User: A lone histidine sits beside a tryptophan on a helix of my target, the HTH-type FeoC domain-containing transcriptional regulator from Pararhodospirillum. What does this surface want from a binder?

The target sequence: MILQRLKTTLRTRREASLGDLSREMEAAPEAVETMLDHWIARGQVEKRAPACSKSGCSCGKKTDGALYVWTGT

My starting 79-residue minibinder: SPEEIIEELINDILEKLLNPYFEIVMRIKRSVERILRRELGLPPRIIERIADRAERRLIRIWKILKRRIKRILYRALRN

Co-folded model of the target and the binder:
Amino acid sequence: MILQRLKTTLRTRREASLGDLSREMEAAPEAVETMLDHWIARGQVEKRAPACSKSGCSCGKKTDGALYVWTGT
Amino acid sequence: SPEEIIEELINDILEKLLNPYFEIVMRIKRSVERILRRELGLPPRIIERIADRAERRLIRIWKILKRRIKRILYRALRN
């Protein structure tokens, strides 16, 4: 099922951006965020700020959104 | 701790509900895309925009439902 695919993907990669996961799941970023939020609440995933989060940072290096890290076992 | 056990059970139930809810959301999105393309002949960019908006709305509804279901289950299981 799609939930297990996403969980396995993130566990395997250890970390992935929202954009990477959205493209892999072929789902809107908001849908992926909702699935990830379930595991964040359980302490299995950590959400981290995008790589370029400072005000005025517009260097053409756009991040694919927040970084999600698998912190469970 | 009884509170931790209850919370984990609720989270397991919610995870089992999330999967079929998301499957329904994706089916609705695909149906909307098909209708807009075949019946109205809209350009792909417009179809995608409308379908994504529908998806986001349905996901927002899930967030409201999840909060209410969690509260109901917690009250039922705590007693």

Reply: Every structure and effect on binding here is a computed estimate, presumably reasonable but never measured. The starting binder has no dependable placement on the target. Each step is compared with the parent sequence, meaning the best binder so far.

User: Does L14Q improve binding, or is it a liability?

Reply: Neither; it's predicted to be neutral. Glutamine makes this spot on the binder's first helix polar, but neither version docks convincingly, so there are no contacts to compare. The parent sequence stays.

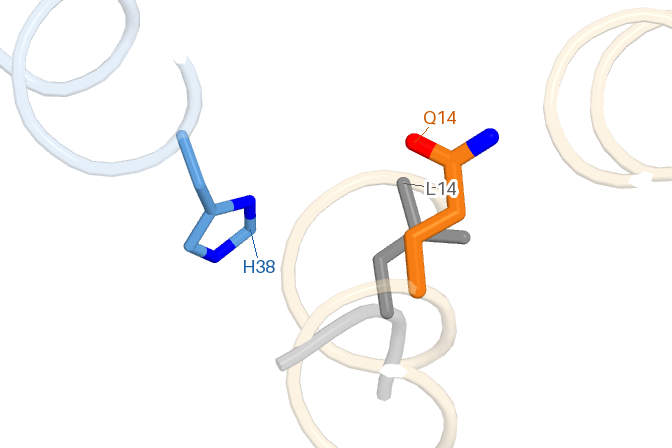
L14Q is shown near target His38, with the old side chain gray, the new one orange and target residues blue. Only one of the repeated predictions is pictured each time, with dashes for its possible hydrogen bonds; only those that persist from model to model count as bonds in the text.

User: Would E23W disrupt binding to the target?

Reply: Yes, predicted binding suffers, and Glu23 stays. A bulky ring replaces an acid on the first helix, but with both placements uncertain, contacts can't explain the decline.

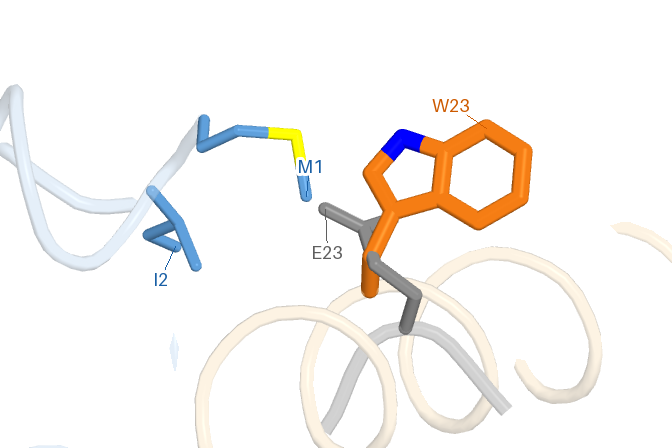
E23W is shown with target Met1 and Ile2.

User: Does N11L do anything to binding at all?

Reply: Yes, it's predicted to strengthen it. The binder now settles into place, with Leu11 on its first helix against target His38 and Arg42. Leucine probably suits the histidine ring and arginine's hydrocarbon stem better than polar asparagine does. N11L enters the parent sequence.

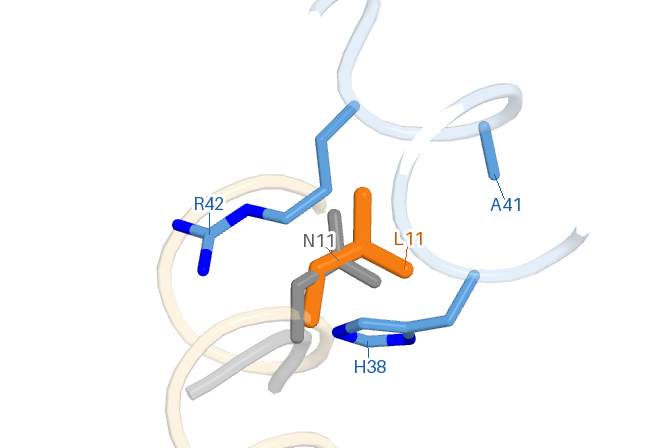
N11L is shown with target His38, Ala41 and Arg42.

User: Do E15Q and R30N improve binding, or are they a liability?

Reply: They're a large predicted liability, and both are dropped. On the binder's first helix, Glu15 hydrogen-bonds to target His38 and pairs with target Arg42, while Arg30 pairs with target Glu26. Neutral amides can't make either salt bridge, which may be why the placement becomes uncertain.

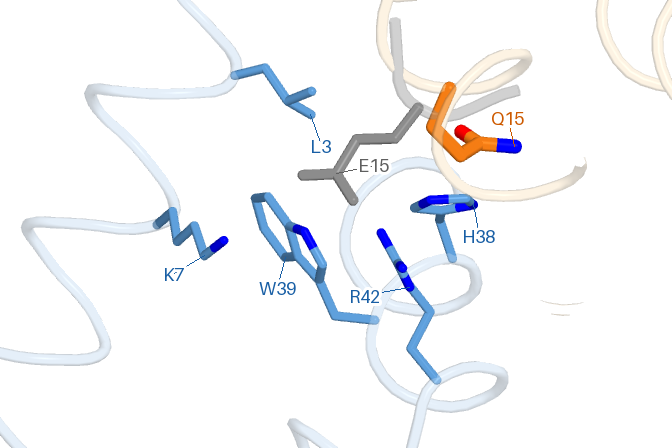
E15Q is overlaid on the parent's pose near target His38 and Arg42.

User: Would E15L with N19M disrupt binding?

Reply: Yes, modelled binding is severely disrupted, so neither stays. Binder Asn19, on the first helix, rests against target Met1 and Leu3, where methionine seems plausible. But leucine can't reproduce binder Glu15's polar bonds, a possible reason the pair no longer docks reliably.

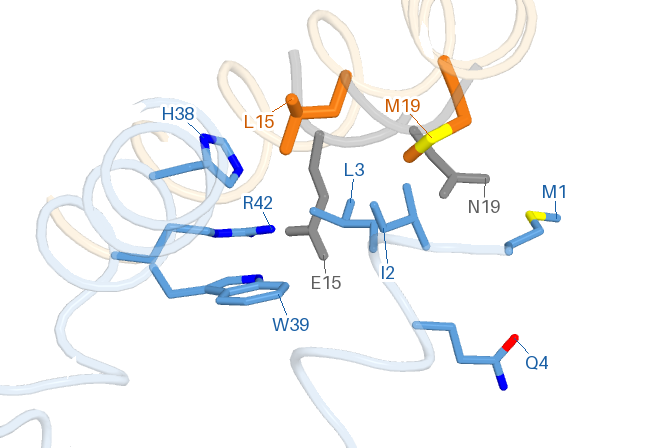
E15L and N19M are overlaid on the parent's pose near target Met1, Leu3, His38 and Arg42.

User: Does F22E do anything to binding?

Reply: Yes, it greatly weakens predicted binding. Phe22, on the binder's first helix, lies against target Ala31, Thr34 and Met35. Glutamate brings a charge to that largely nonpolar patch and removes the ring, which likely explains the loss of a defined placement. Phe22 stays.

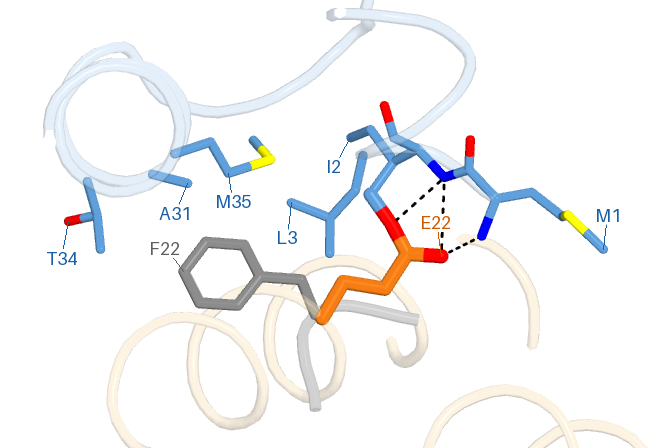
F22E is shown with target Ala31, Thr34 and Met35.

User: Is E8M an improvement or a liability?

Reply: Neither; it's computed to be neutral. Glu8, on the binder's first helix, forms a salt bridge with target Arg42, while methionine finds no lasting partner. That bridge seems dispensable, perhaps because binder Glu15 engages the same arginine. The parent sequence stays.

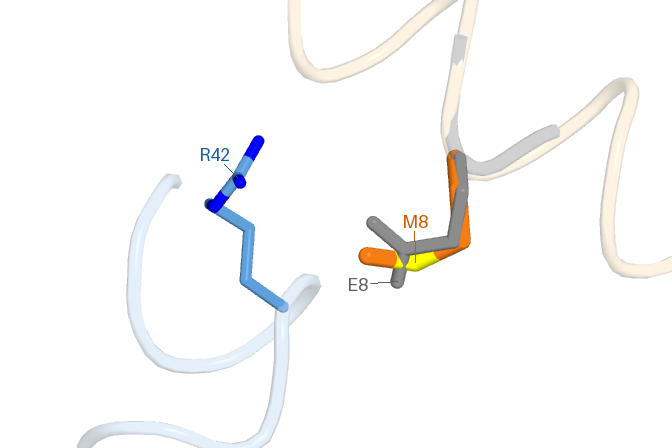
E8M is shown with target Arg42.

User: Would L11F with E23M disrupt binding?

Reply: Yes, predicted binding falls sharply, and both are discarded as the docking turns doubtful. Phenylalanine may crowd the space binder Leu11 fills beside target His38 and Arg42. Binder Glu23 touches target Met1 and hydrogen-bonds to the target's Ile2 backbone, a role methionine suits poorly. Either substitution could be responsible.

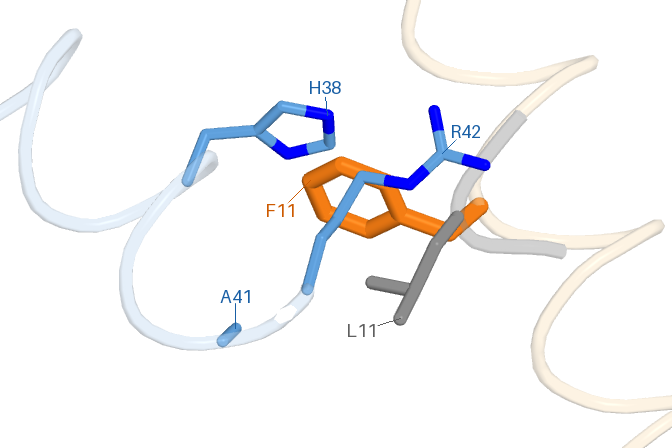
L11F is overlaid on the parent's pose near target His38, Ala41 and Arg42.

User: Do E15Y, N19F and K63H affect binding at all?

Reply: Yes, they're expected to weaken it greatly, and none is kept. Binder Lys63, on the second helix, only grazes target Thr34. Losing Glu15's charge or forcing rings into the first helix's contacts seems likelier to unsettle the binder, though the effects aren't separable.

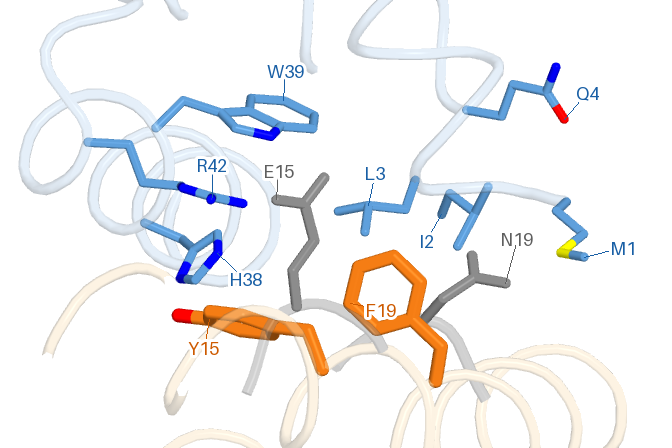
E15Y and N19F are overlaid on the parent's pose near target Met1, Leu3, His38 and Arg42.

User: Do N19E and K70R improve binding, or are they a liability?

Reply: They improve predicted binding greatly, and both join the parent sequence. Binder Glu19 touches target Met1 and Leu3 as asparagine does, and position 70, on the second helix, has no consistent contact either way. Elsewhere, binder Leu18 now meets target Met35. An acid may suit the target's nearby positive amino terminus, but the contacts don't establish that or say which substitution matters.

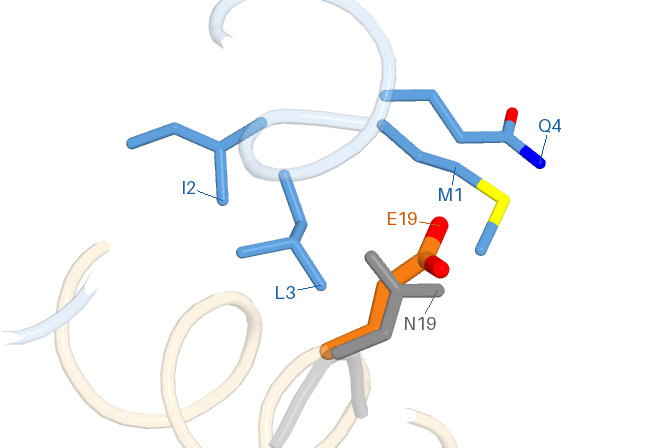
N19E is shown with target Met1, Ile2, Leu3 and Gln4.

User: Would E15Q with I59L disrupt binding?

Reply: Yes, badly, in the prediction, so the parent sequence stays. In it, binder Glu15 now pairs with target Lys7 and Arg42 and hydrogen-bonds to target His38 and Trp39. Binder Ile59, on the second helix, leans on target Glu30, Ala31 and Thr34. The variant has no clear placement, plausibly because glutamine lacks the charge, although leucine's different branching could contribute.

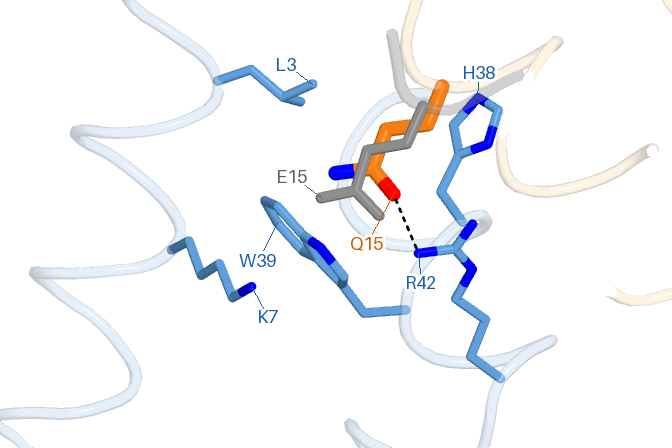
E15Q is shown with target Lys7, His38, Trp39 and Arg42.

User: Do E15L and I59V do anything to binding?

Reply: Yes, modelled binding is far weaker, and the pair is dropped. Valine trims the binder's contact residue by one carbon, while leucine forfeits Glu15's whole polar network. The latter seems the likelier reason docking becomes unreliable.

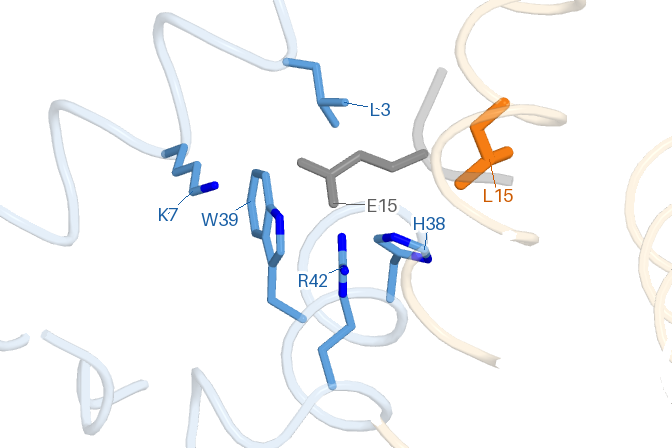
E15L is overlaid on the parent's pose near target Lys7, His38, Trp39 and Arg42.

User: Does E19D improve binding, or is it a liability?

Reply: It's a major predicted liability, so binder Glu19 stays. Aspartate keeps the charge, yet the binder loses its defined position. Charge alone is therefore insufficient, and glutamate's extra carbon may be needed to reach along target Met1 and Leu3.

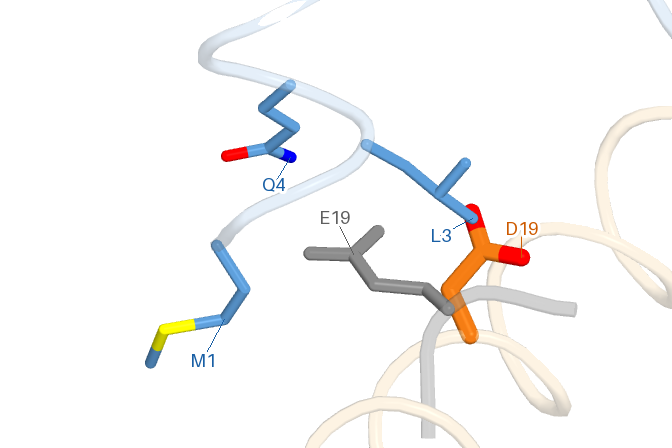
E19D is shown with target Met1, Leu3 and Gln4.

User: Would E8Y, E19I and E23V disrupt binding?

Reply: Yes, computed binding drops steeply, and none is retained. The binder gives up acids facing target Arg42 and the Met1 to Leu3 stretch, and no convincing complex remains. Since E8M is tolerated, binder positions 19 and 23 are the stronger suspects.

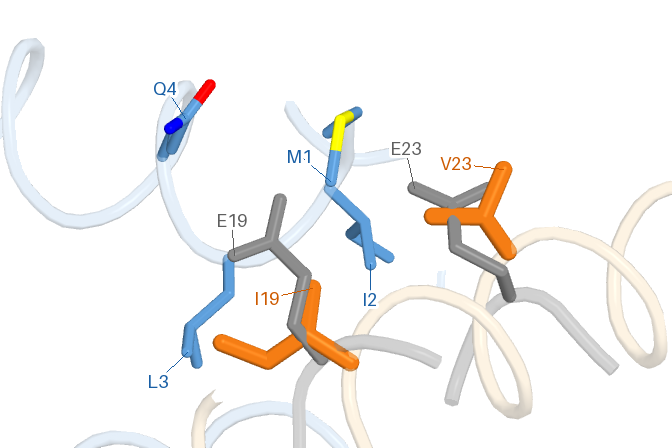
E19I and E23V are overlaid on the parent's pose near target Met1, Ile2 and Leu3.

User: Do E15R and F22Y change binding at all?

Reply: Yes, they're predicted to weaken it severely, leaving the placement unresolved and the parent sequence unchanged. Arginine probably repels target Lys7 and Arg42, which glutamate attracts. Tyrosine adds a hydroxyl by target Ala31, Thr34 and Met35, but its own effect is unknown.

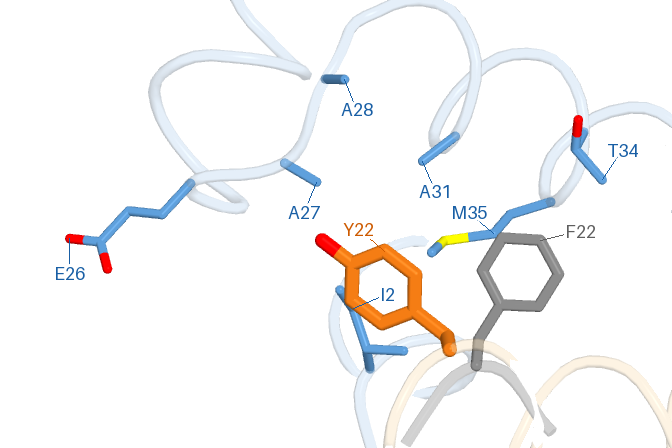
F22Y is shown with target Ala31, Thr34 and Met35.

User: Does S31R help binding or hurt it?

Reply: Neither; the prediction is neutral. At this first-helix position, neither serine nor arginine holds a contact with the target, which probably explains the indifference. Binder Ser31 stays.

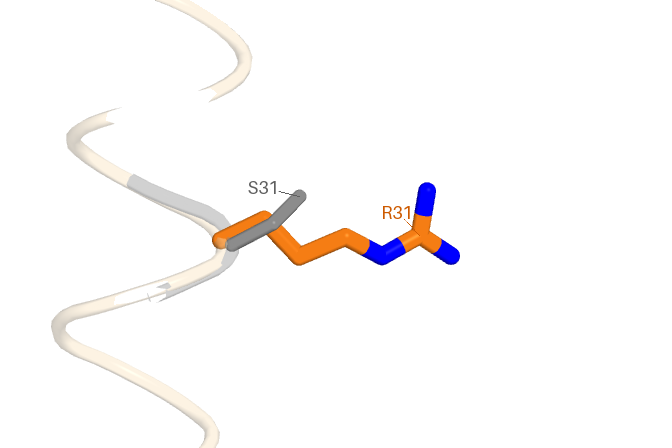
S31R is shown with no target residue close enough to draw.

User: Would E19N, F22V and Y74R disrupt binding?

Reply: Yes, predicted binding is heavily disrupted, and all three are dropped. Binder Tyr74, on the second helix, has no regular target partner. The uncertain docking more likely reflects returning to asparagine beside target Met1 and Leu3, or valine covering too little of target Ala31, Thr34 and Met35.

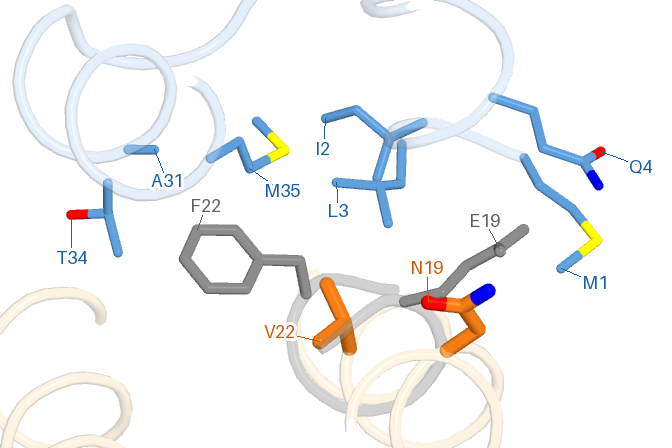
E19N and F22V are overlaid on the parent's pose near target Met1, Leu3, Ala31 and Met35.

User: Do E23D, I47A and I59V do anything to binding?

Reply: Yes, they strengthen modelled binding, and all enter the parent sequence. Binder Asp23 keeps glutamate's contacts and adds a hydrogen bond to the target's Met1 backbone, so the shorter acid may fit better. On the second helix, position 47 stays out of contact, while Val59 keeps target Glu30 and Ala31 but releases Thr34.

Binder Lys63 now rests on that threonine, binder Arg60 pairs with target Glu30, and binder Lys29 hydrogen-bonds to the target's Glu26 backbone. No single substitution can be credited, but valine's presence here suggests E15L is the problem in their earlier pairing.

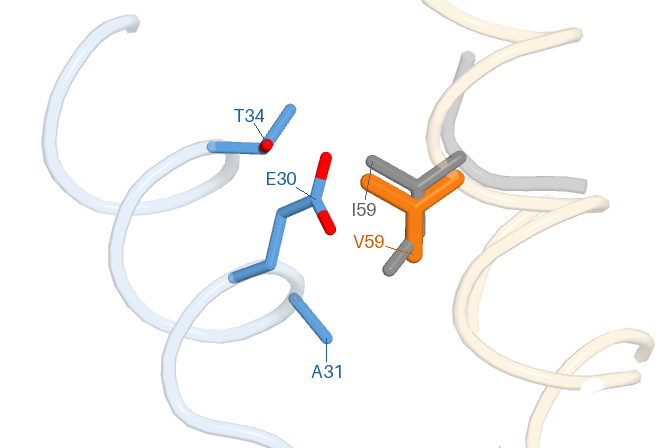
I59V is shown with target Glu30, Ala31 and Thr34.

User: Do E4A, P43S and A76I improve binding, or are they a liability?

Reply: Neither; they're predicted to be neutral and aren't kept. They sit in the binder's first helix, loop and second helix respectively, without persistent target contacts before or after. Binder Arg56 gains a contact with target Glu30, while binder Lys63 loses a salt bridge to it.

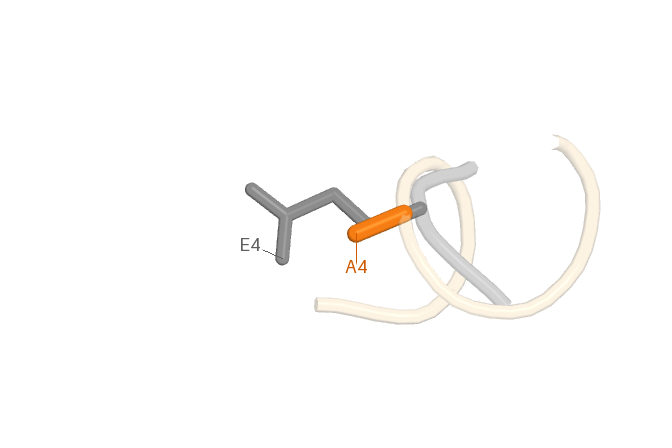
E4A is shown with no target residue close enough to draw.

User: Which design is best overall?

Reply: The one carrying N11L, N19E, E23D, I47A, I59V and K70R. It has a confidently modelled interface and is predicted to bind far better than the start.

Its sequence: SPEEIIEELILDILEKLLEPYFDIVMRIKRSVERILRRELGLPPRIAERIADRAERRLVRIWKILKRRIRRILYRALRN

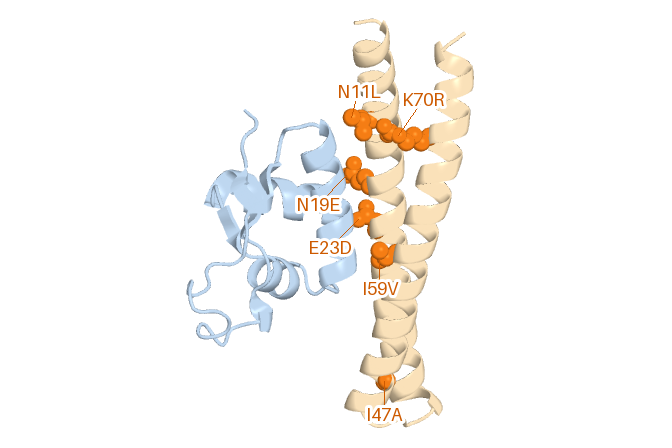
The final complex shows the target in pale blue, the binder in pale orange and side chains that differ from the start as orange spheres.

User: So what does this target want?

Reply: The predictions favor a first helix that mixes nonpolar packing with well-placed acids. Binder Leu11 covers target His38, Ala41 and Arg42, binder Leu18 meets target Leu3, Met35 and His38, and binder Phe22 supplies a large nonpolar face to target Ala31, Thr34 and Met35.

Among the binder's acids, they favor Glu15 facing target His38 and Arg42. Every variant replacing it fares far worse, though always alongside other substitutions. Near the target's amino terminus, length appears to matter: binder position 19 does best with glutamate, while position 23 accepts either acid, with aspartate in the best design.

On the binder's second helix, the favored arrangement is a compact nonpolar residue at 59, with positive Arg60 and Lys63 facing target Glu30. Binder positions 4, 8, 31, 43 and 76 tolerate the substitutions tried, without benefit. The predictions argue against removing or reversing the binder's charge at 15, shortening the acid at 19, putting an acid at 22, or making 23 nonpolar.